Side-chain replacements in a minibinder against an ANTAR domain protein

The target was an ANTAR domain-containing protein from Actinomycetes.

Target sequence: MISPSGENDRRAFVRQLIDRQPADLGLLQRVCLAAVEALSATGSGISVMTGDGTRGACAASDPWSERVEELQFVLGEGPCIDAFAARRPVLTPDLSDAGRYRWPFYGPAARDDGVRAVFAFPLQVGAARLGVMDIFRDRAGPLNGVELQTAFTLTEVTVGALLDMEQREAGRDGDAGILDVSRRAELFQAQGMVMMQLGVSIGEALARMRAHAFARNRRLENVARDVVERRLRFDGRDE

Starting binder: SEAERQRNFFGNLVLYAEGMEQDEQLREIVEIMKDEAKEMGYDSVEEAIESVENEDYKEAYDSLSKNEVFKEVEEE

The predicted pose of the binder on its target:
């Protein structure tokens, strides 16, 4: 790996790496792909906070990363949740040890999907908290000093990208992924609640919600809202 | 501005270091902080933090400055 010597050189290297990703992909997905390459990672994901304060997964390097990023929002716990709240990285070089105790639901689920290490970096500037970038590895082990420095540079470049995207959204429609975060966040929350109510897998919880929506000719979004607001339960308890 | 960007980047490094749970990772981040302070034109991390206006960063530094690993690495 090339190790640029100055901070401006490191930023230029990271930007070039992002620019080398397929041009037909959205900017944040290209950032995730660049992060995988630069940090020798298995995958990467980005979550953001929208203007209304809703948080959710926004981009990922691949479907596996998308799933393990989204899992945190479905379960309401995980490294990115903690990093955002604390405004500090949550570096978990061995998920089997720390993950089981810190995240009793996310830890085991992520390990079952093959995650062994997770490094969550808050995306922030001054008082503004924009989101989190997650780095996933299928092997345990810490990030070394060069990798940490590269990750910090990636977060800074990503913050710049997010701020630029926010300005464009204020004037017109922006990246579809960012615009959909609030809708997906409510669905994820509902899905996690149904999962716990029924004691079933995340996928089965979604299937049950879809079946309920179809049977009653309702939009899935409205079913999710009723679950979140506790007007609807799937375990037979009346709300 | 570029100077404001550098100060924010440095401030985040201080928050990151203050939050490190493992000594080896803390050592790595403190070395990065020393390099960044030098690139900003300061002789030390302490001088660099004085340029930062955000009270959250300064509070984190006050906590970090008491850490034995931080003291050891900064004195090198």
């Amino acid at each position: 790996m090339i190790s640029p010597s100055g901070e401006n050189d490191r930023r230029a290297f990271v930007r070039q790496l992002i620019d080398r990703q397929p041009a037909d992909l959205g900017l944040l997905q290209r950032v995730c792909l660049a992060a995988v390459e630069a940090l020798s990672a298995t995958g990467s994901g980005i979550s953001v906070m929208t203007g209304d304060g809703t948080r959710g997964a926004c981009a990922a390097s691949d479907p596996w990363s998308e799933r393990v990023e989204e899992l945190q929002f479905v379960l309401g716990e995980g490294p990115c949740i903690d990093a955002f709240a604390a405004r500090r990285p949550v570096l978990t070089p061995d998920l089997s040890d720390a993950g089981r105790y810190r995240w009793p639901f996310y830890g085991p689920a992520a390990r079952d999907d093959g995650v062994r290490a997770v490094f969550a970096f808050p995306l922030q500037v001054g008082a503004a908290r924009l989101g989190v970038m997650d780095i996933f590895r299928d092997r345990a082990g810490p990030l070394n000093g060069v990798e940490l420095q590269t990750a910090f540079t990636l977060t800074e470049v990503t913050v710049g990208a997010l701020l630029d995207m926010e300005q464009r959204e204020a004037g017109r429609d922006g990246d579809a992924g960012i615009l959909d975060v609030s809708r997906r966040a409510e669905l994820f929350q509902a899905q996690g609640m149904v999962m716990m109510q029924l004691g079933v897998s995340i996928g089965e919880a979604l299937a049950r919600m879809r079946a309920h929506a179809f049977a009653r000719n309702r939009r899935l979004e409205n079913v999710a809202r009723d679950v979140v607001e506790r007007r609807l339960r799937f375990d037979g308890r009346d709300e | 501005s570029e100077a404001e960007r550098q100060r924010n980047f440095f401030g985040n490094l201080v928050l990151y270091a203050e939050g490190m749970e493992q000594d080896e990772q803390l050592r790595e981040i403190v070395e990065i902080m020393k390099d960044e302070a030098k690139e900003m034109g300061y002789d030390s991390v302490e001088e660099a933090i004085e340029s930062v206006e955000n009270e959250d960063y300064k509070e984190a530094y006050d906590s970090l400055s008491k850490n034995e690993v931080f003291k050891e690495v900064e004195e090198e």

All structures and outcomes below were computed predictions, and none was measured in a laboratory.

The first round tried N8G in the binder's first helix, where Asn8 lay against target Val125 and hydrogen-bonded to the backbone of target Gly126. The change was predicted to help binding, and it became the baseline, the best design so far. Gly8 made no stable contact, so the contacts left the gain unexplained.

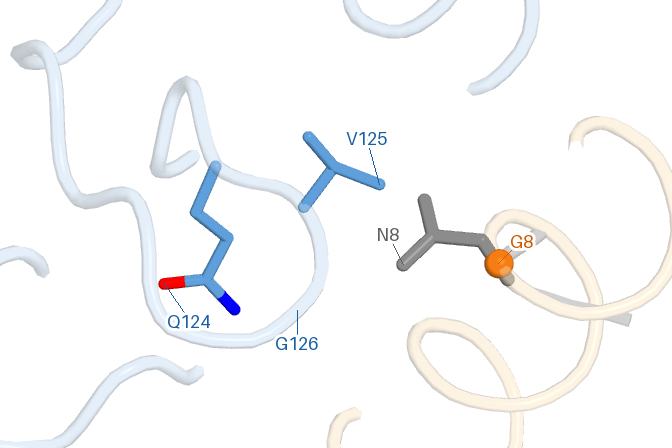
N8G beside target Gln124, Val125 and Gly126, with the old side chain gray, the new one orange and target residues blue. Each close-up shows one of several predicted models, with close polar atoms joined by dashes; a bond that most other predictions lack is treated as absent in the text.

Round two tried N12D+E28R. Binder Asn12 had hydrogen-bonded to target Gln124, and binder Glu28 had touched target Gly145. Per the model, the pair greatly impaired recognition and was dropped. Asp12 bonded to the target's Gly126 backbone instead, while Arg28 touched its Asn144 and Gly145. Binder Arg5 also lost a salt bridge, but neither replacement could be blamed alone.

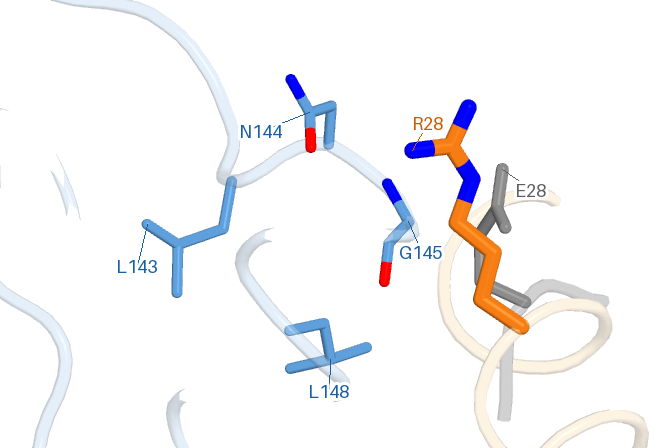
E28R beside target Asn144, Gly145 and Leu148.

Round three tested R5E+E28L. Binder Arg5 had formed salt bridges with target Glu7 and Glu156, and binder Glu28 had met target Gly145. Predicted binding was lower, so the baseline stood. Leu28 kept its predecessor's contact, but Glu5 only grazed target Arg11 and Glu156. Placing a negative charge near acidic partners was a plausible cause.

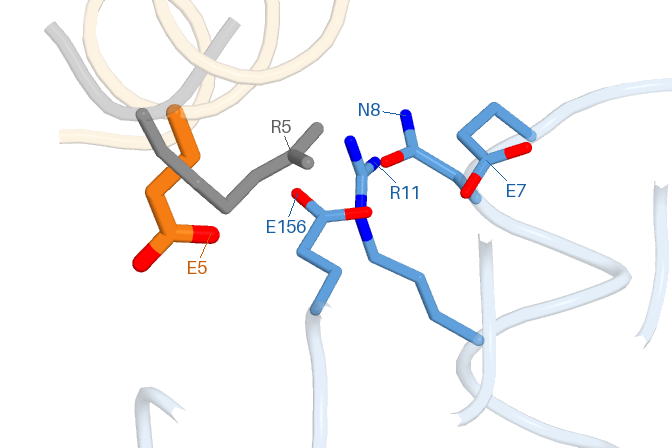
R5E beside target Glu7, Arg11 and Glu156.

In round four, E21Q+Y57I replaced binder Glu21, salt-bridged to target Arg102, and binder Tyr57, hydrogen-bonded to the target's Gly126 backbone. The variant had far lower predicted affinity than the baseline and was discarded. It could not be placed reliably on the target, so either interaction might have mattered.

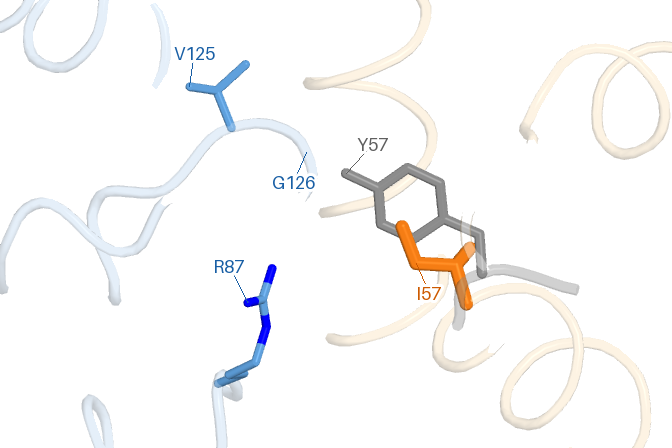
Y57I with target Arg87, Val125 and Gly126.

Round five brought G8A+L15A. Binder Gly8 had no stable partner, while binder Leu15 rested on target Arg88. In a word, the prediction was worse, and the baseline stayed. Ala8 only brushed target Val125 and Gly126, and Ala15 lost the arginine contact. The shorter side chain may have cost packing, though the two effects were not separated.

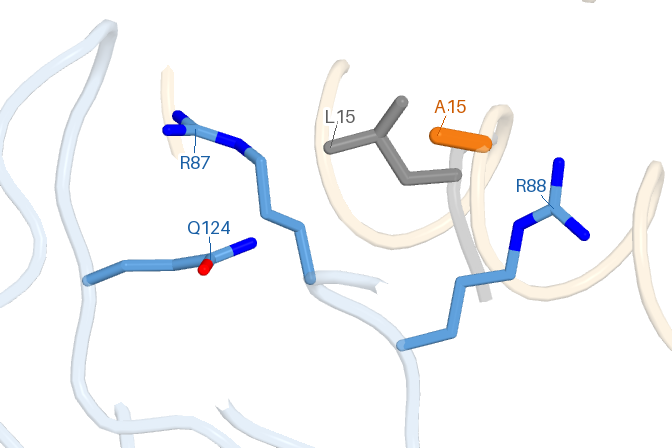
L15A beside target Arg87, Arg88 and Gln124.

Round six tried F9E, replacing a binder ring that lay against target Glu7, Phe152 and Glu156. The change was predicted to hurt binding severely and was rejected. No reliable bound arrangement emerged. Glutamate probably both removed nonpolar packing and repelled the two target acids.

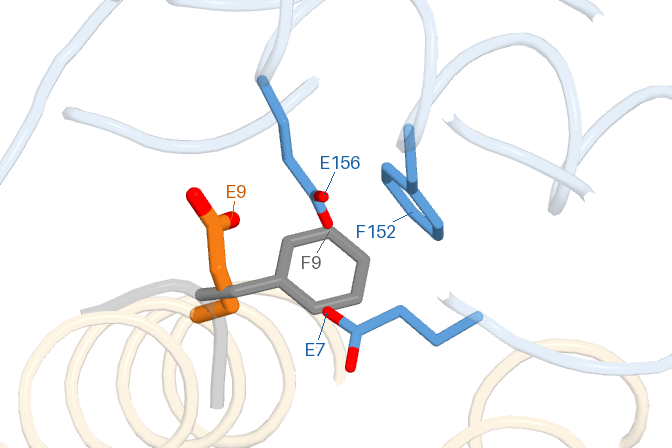
F9E with target Glu7, Phe152 and Glu156.

Round seven combined G19A+E36R. Binder Gly19 had grazed target Arg88, and Glu36, in the binder's second helix, had sat near the like-charged target Glu7. Per the model, the pair enhanced recognition, and both were kept. Ala19 packed against target Arg88, while Arg36 formed salt bridges with target Glu7 and Glu156. Turning repulsion into attraction probably helped, as might alanine's extra methyl group and preference for helices.

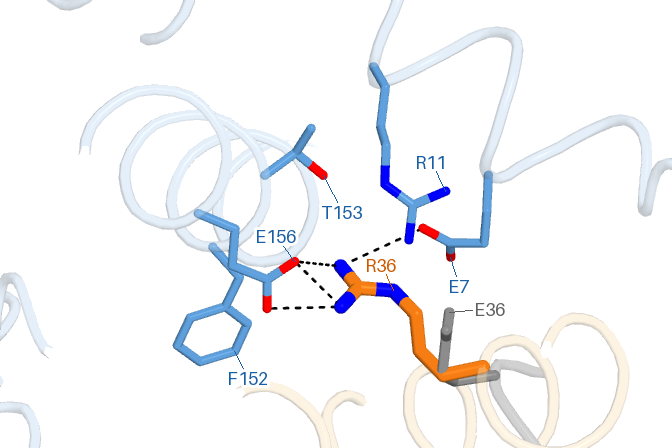
E36R beside target Glu7, Arg11 and Glu156.

In round eight, E39D shortened binder Glu39, which had touched target Glu7 and paired with target Arg11. Predicted binding was about steady, and the baseline kept glutamate. Asp39 still touched Glu7 but lost the salt bridge, suggesting that this bridge contributed little.

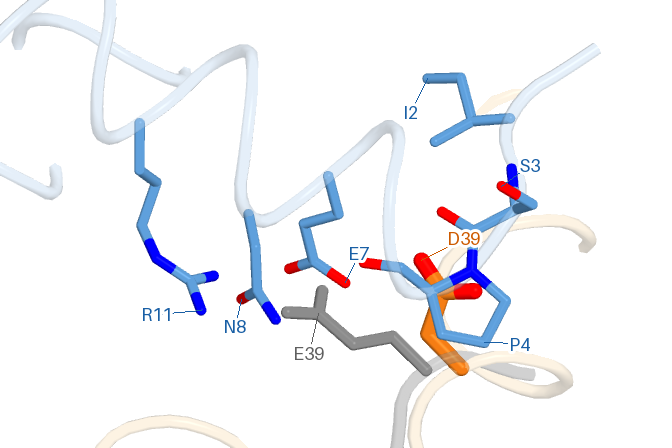
E39D beside target Glu7, Asn8 and Arg11.

Round nine tried G8N+E28Q. Binder Gly8 had brushed target Val125 and Gly126, and binder Glu28 had touched target Gly145. The variant had higher predicted affinity and became the baseline. Both positions kept those contacts, while binder Arg36 traded its bridge to target Glu7 for hydrogen bonds to target Gln149 and Thr153. Since removing Asn8 had earlier helped, Gln28 was the likelier contributor, though the surrounding design had changed.

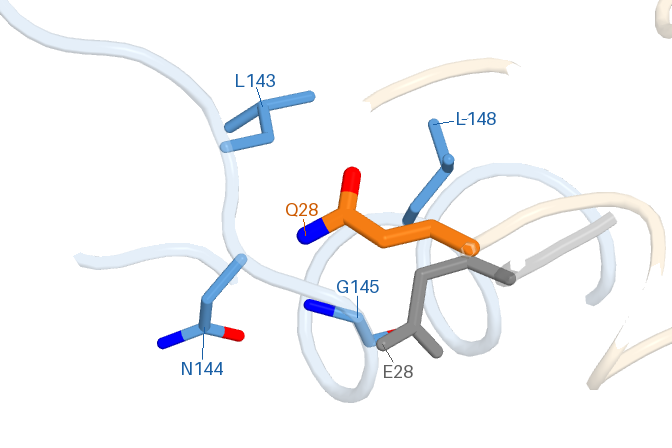
E28Q beside target Asn144, Gly145 and Leu148.

Round ten tested F9I+I32V. Binder Phe9 had contacted target Val125, Glu156 and Val159, and binder Ile32 had covered target Leu148, Gln149 and Phe152. In short, the prediction was far worse, and neither was kept. The binder shifted, with Ile9 touching only Glu156 and Val32 only Gln149. The smaller side chains probably filled this nonpolar surface poorly.

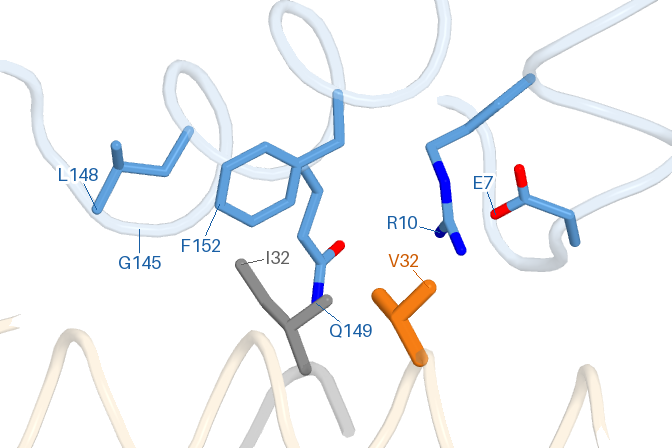
I32V beside target Leu148, Gln149 and Phe152.

In round eleven, Q25D replaced binder Gln25, which rested on target Leu91. The change was predicted to hurt binding greatly and was dropped. Asp25 still touched the leucine, but contacts along the binder's first helix rearranged. A short, charged side chain may have suited this nonpolar neighbor poorly.

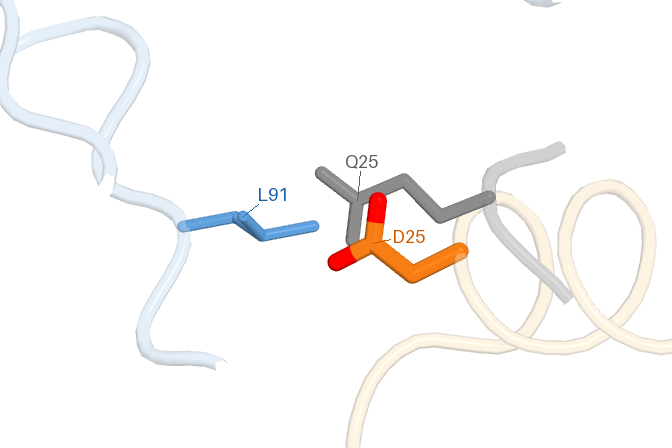
Q25D beside target Leu91.

Round twelve tried E18I+E39T. Binder Glu18 had grazed target Arg88, while binder Glu39 by then touched the target's Gly6, hydrogen-bonded to its Glu7 backbone and paired with its Arg10. Per the model, recognition was impaired, so the baseline stood. Ile18 still only grazed Arg88, and Thr39 merely skimmed the target's N-terminal stretch. Losing glutamate's reach and charge at position 39 was a possible cause.

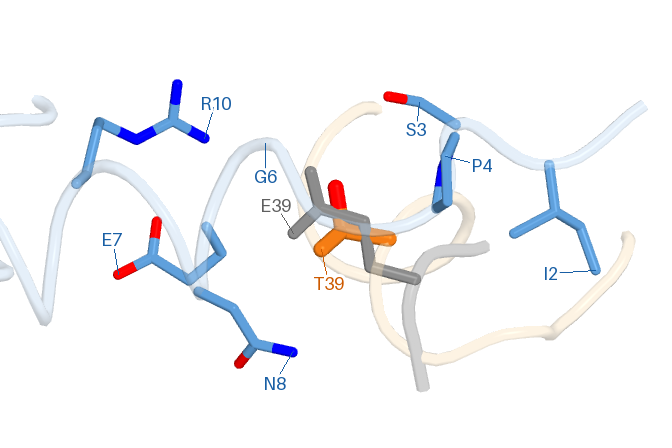
E39T beside target Gly6, Glu7 and Arg10.

Round thirteen combined N12Y+E39K. Binder Asn12 had bonded to the target's Gln124 backbone, and binder Glu39 had paired with target Arg10. Predicted binding was far lower, and both were discarded. The model found no dependable placement. Tyrosine might have crowded the target strand, or lysine might have repelled the arginine.

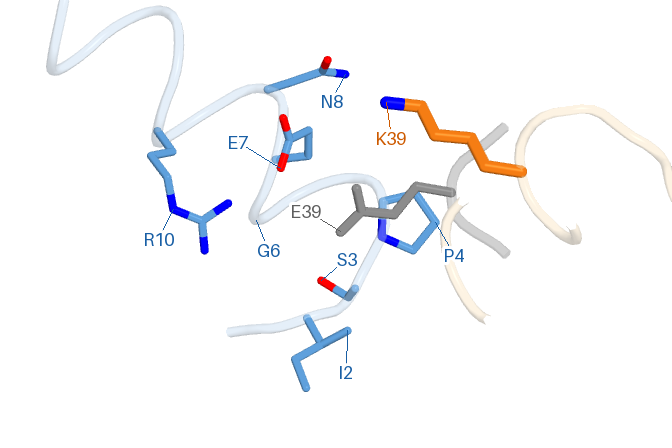
E39K with target Gly6, Glu7 and Arg10.

In round fourteen, L15F enlarged binder Leu15, which lay against target Arg88. The variant had lower predicted affinity than the baseline and was set aside. Phe15 made no lasting contact, perhaps because its rigid ring fitted poorly there.

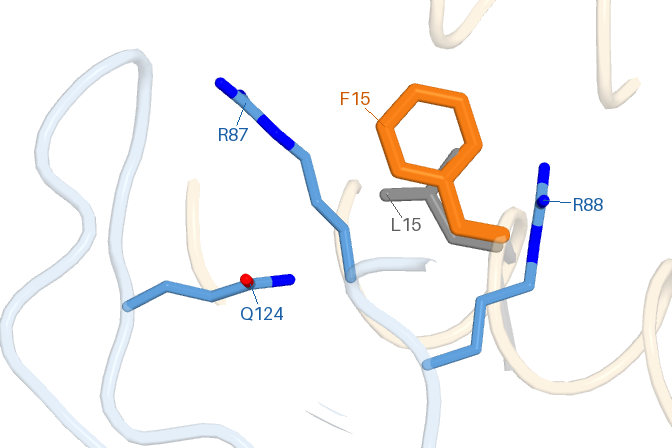
L15F beside target Arg87, Arg88 and Gln124.

Round fifteen tested I29V+I32K. Both binder isoleucines had touched target Leu148 and Phe152, with Ile32 also reaching target Gln149. Put briefly, the prediction was far worse, and the baseline remained. No trustworthy complex emerged. Burying lysine's charge in a hydrophobic patch was a likely problem, though trimming Ile29 could have contributed.

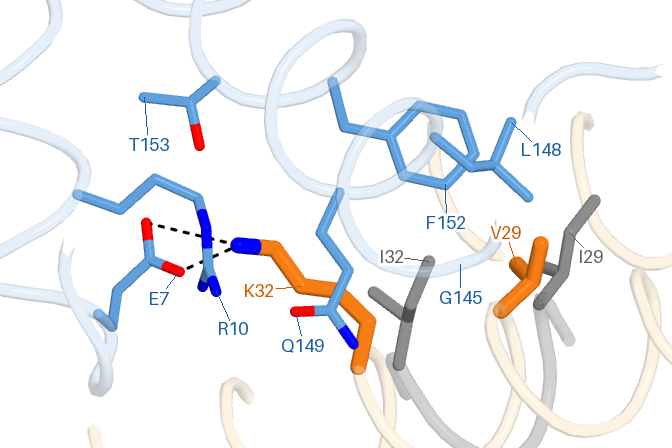
I29V+I32K with target Leu148, Gln149 and Phe152.

Round sixteen tried L13R+E39Y. Binder Leu13 had rested on target Phe152, and binder Glu39 had engaged target Gly6, Glu7 and Arg10. The change was predicted to hurt binding severely and was rejected. The binder's position became uncertain. Arginine may have disrupted the nonpolar cluster, and tyrosine could not have supplied the salt bridge.

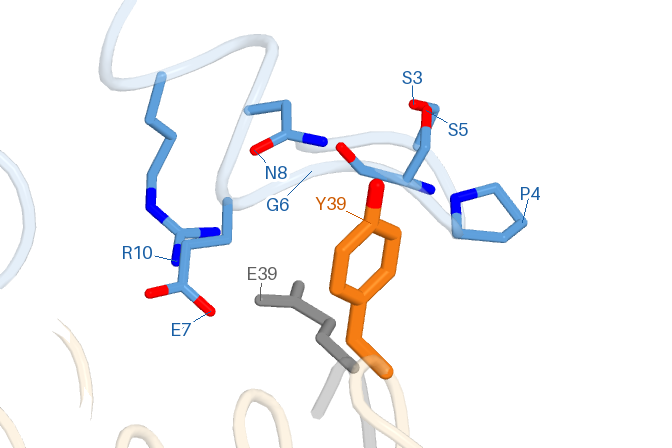
E39Y, with the variant laid onto the earlier design's pose, beside target Gly6, Glu7 and Arg10.

In round seventeen, K38E reversed the charge of binder Lys38, which had no stable target contact. Per the model, it greatly impaired recognition, so lysine stayed. Glu38 had no partner either, and the contacts offered no explanation. An effect on the binder's own helix or overall charge was possible.

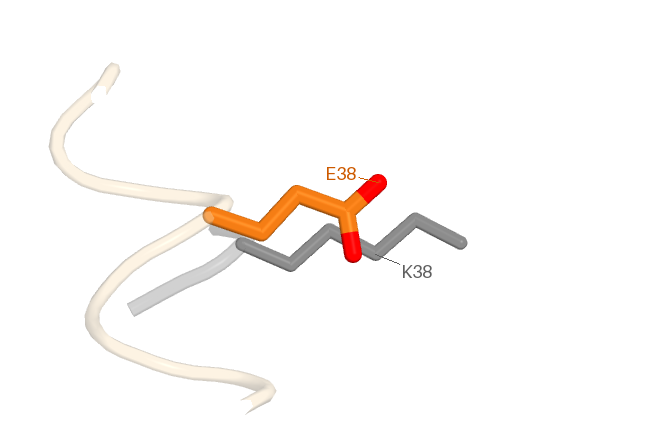
K38E, with no target residue close enough to be drawn.

Round eighteen combined L15E+Q28L. Binder Leu15 had touched target Arg88, and binder Gln28 had touched target Gly145. Predicted binding was higher, and both were kept. Glu15 made no stable contact, but Leu28 packed against target Leu148, and binder Phe9 regained target Phe152. A broader hydrophobic patch might explain the gain, although leucine at position 28 was never tested alone and had accompanied R5E in a poorer variant.

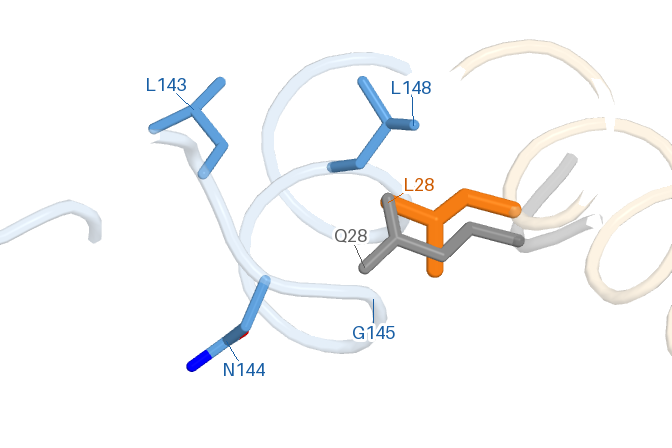
Q28L beside target Asn144, Gly145 and Leu148.

That variant was the best overall, with a confidently modelled interface and far better predicted binding than the start. Its net replacements were L15E+G19A+E28L+E36R, since position 8 had returned to asparagine.

Final binder: SEAERQRNFFGNLVEYAEAMEQDEQLRLIVEIMKDRAKEMGYDSVEEAIESVENEDYKEAYDSLSKNEVFKEVEEE

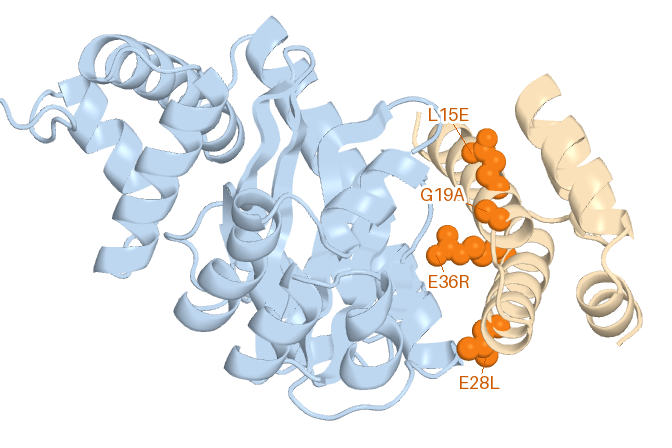
The final complex, with the target pale blue, the binder pale orange and side chains that differ from the start as orange spheres.

For this target, the predictions favored a nonpolar binder face, with Phe9, Leu13, Tyr16, Ile29 and Ile32 gathered around target Phe152, and binder Leu28 extending it to target Leu148. At its edge, they favored small binder Ala19 against target Arg88, neutral binder Gln25 against target Leu91, and compact, polar binder Asn12 beside target Val125 and Gly126.

Around that face, the favored design matched charges, pairing binder Arg5 with target Asp164, binder Arg36 with target Glu156, and binder Glu39 with target Arg10. The single replacements to avoid were an acid at binder position 9, 25 or 38 and phenylalanine at 15. With less certainty, because they were tested in pairs, the predictions also disfavored shrinking binder Phe9 or Ile32, adding charge at 13 or 32, reversing the charge at 5 or 39, and replacing binder Asn12, Glu21 or Tyr57.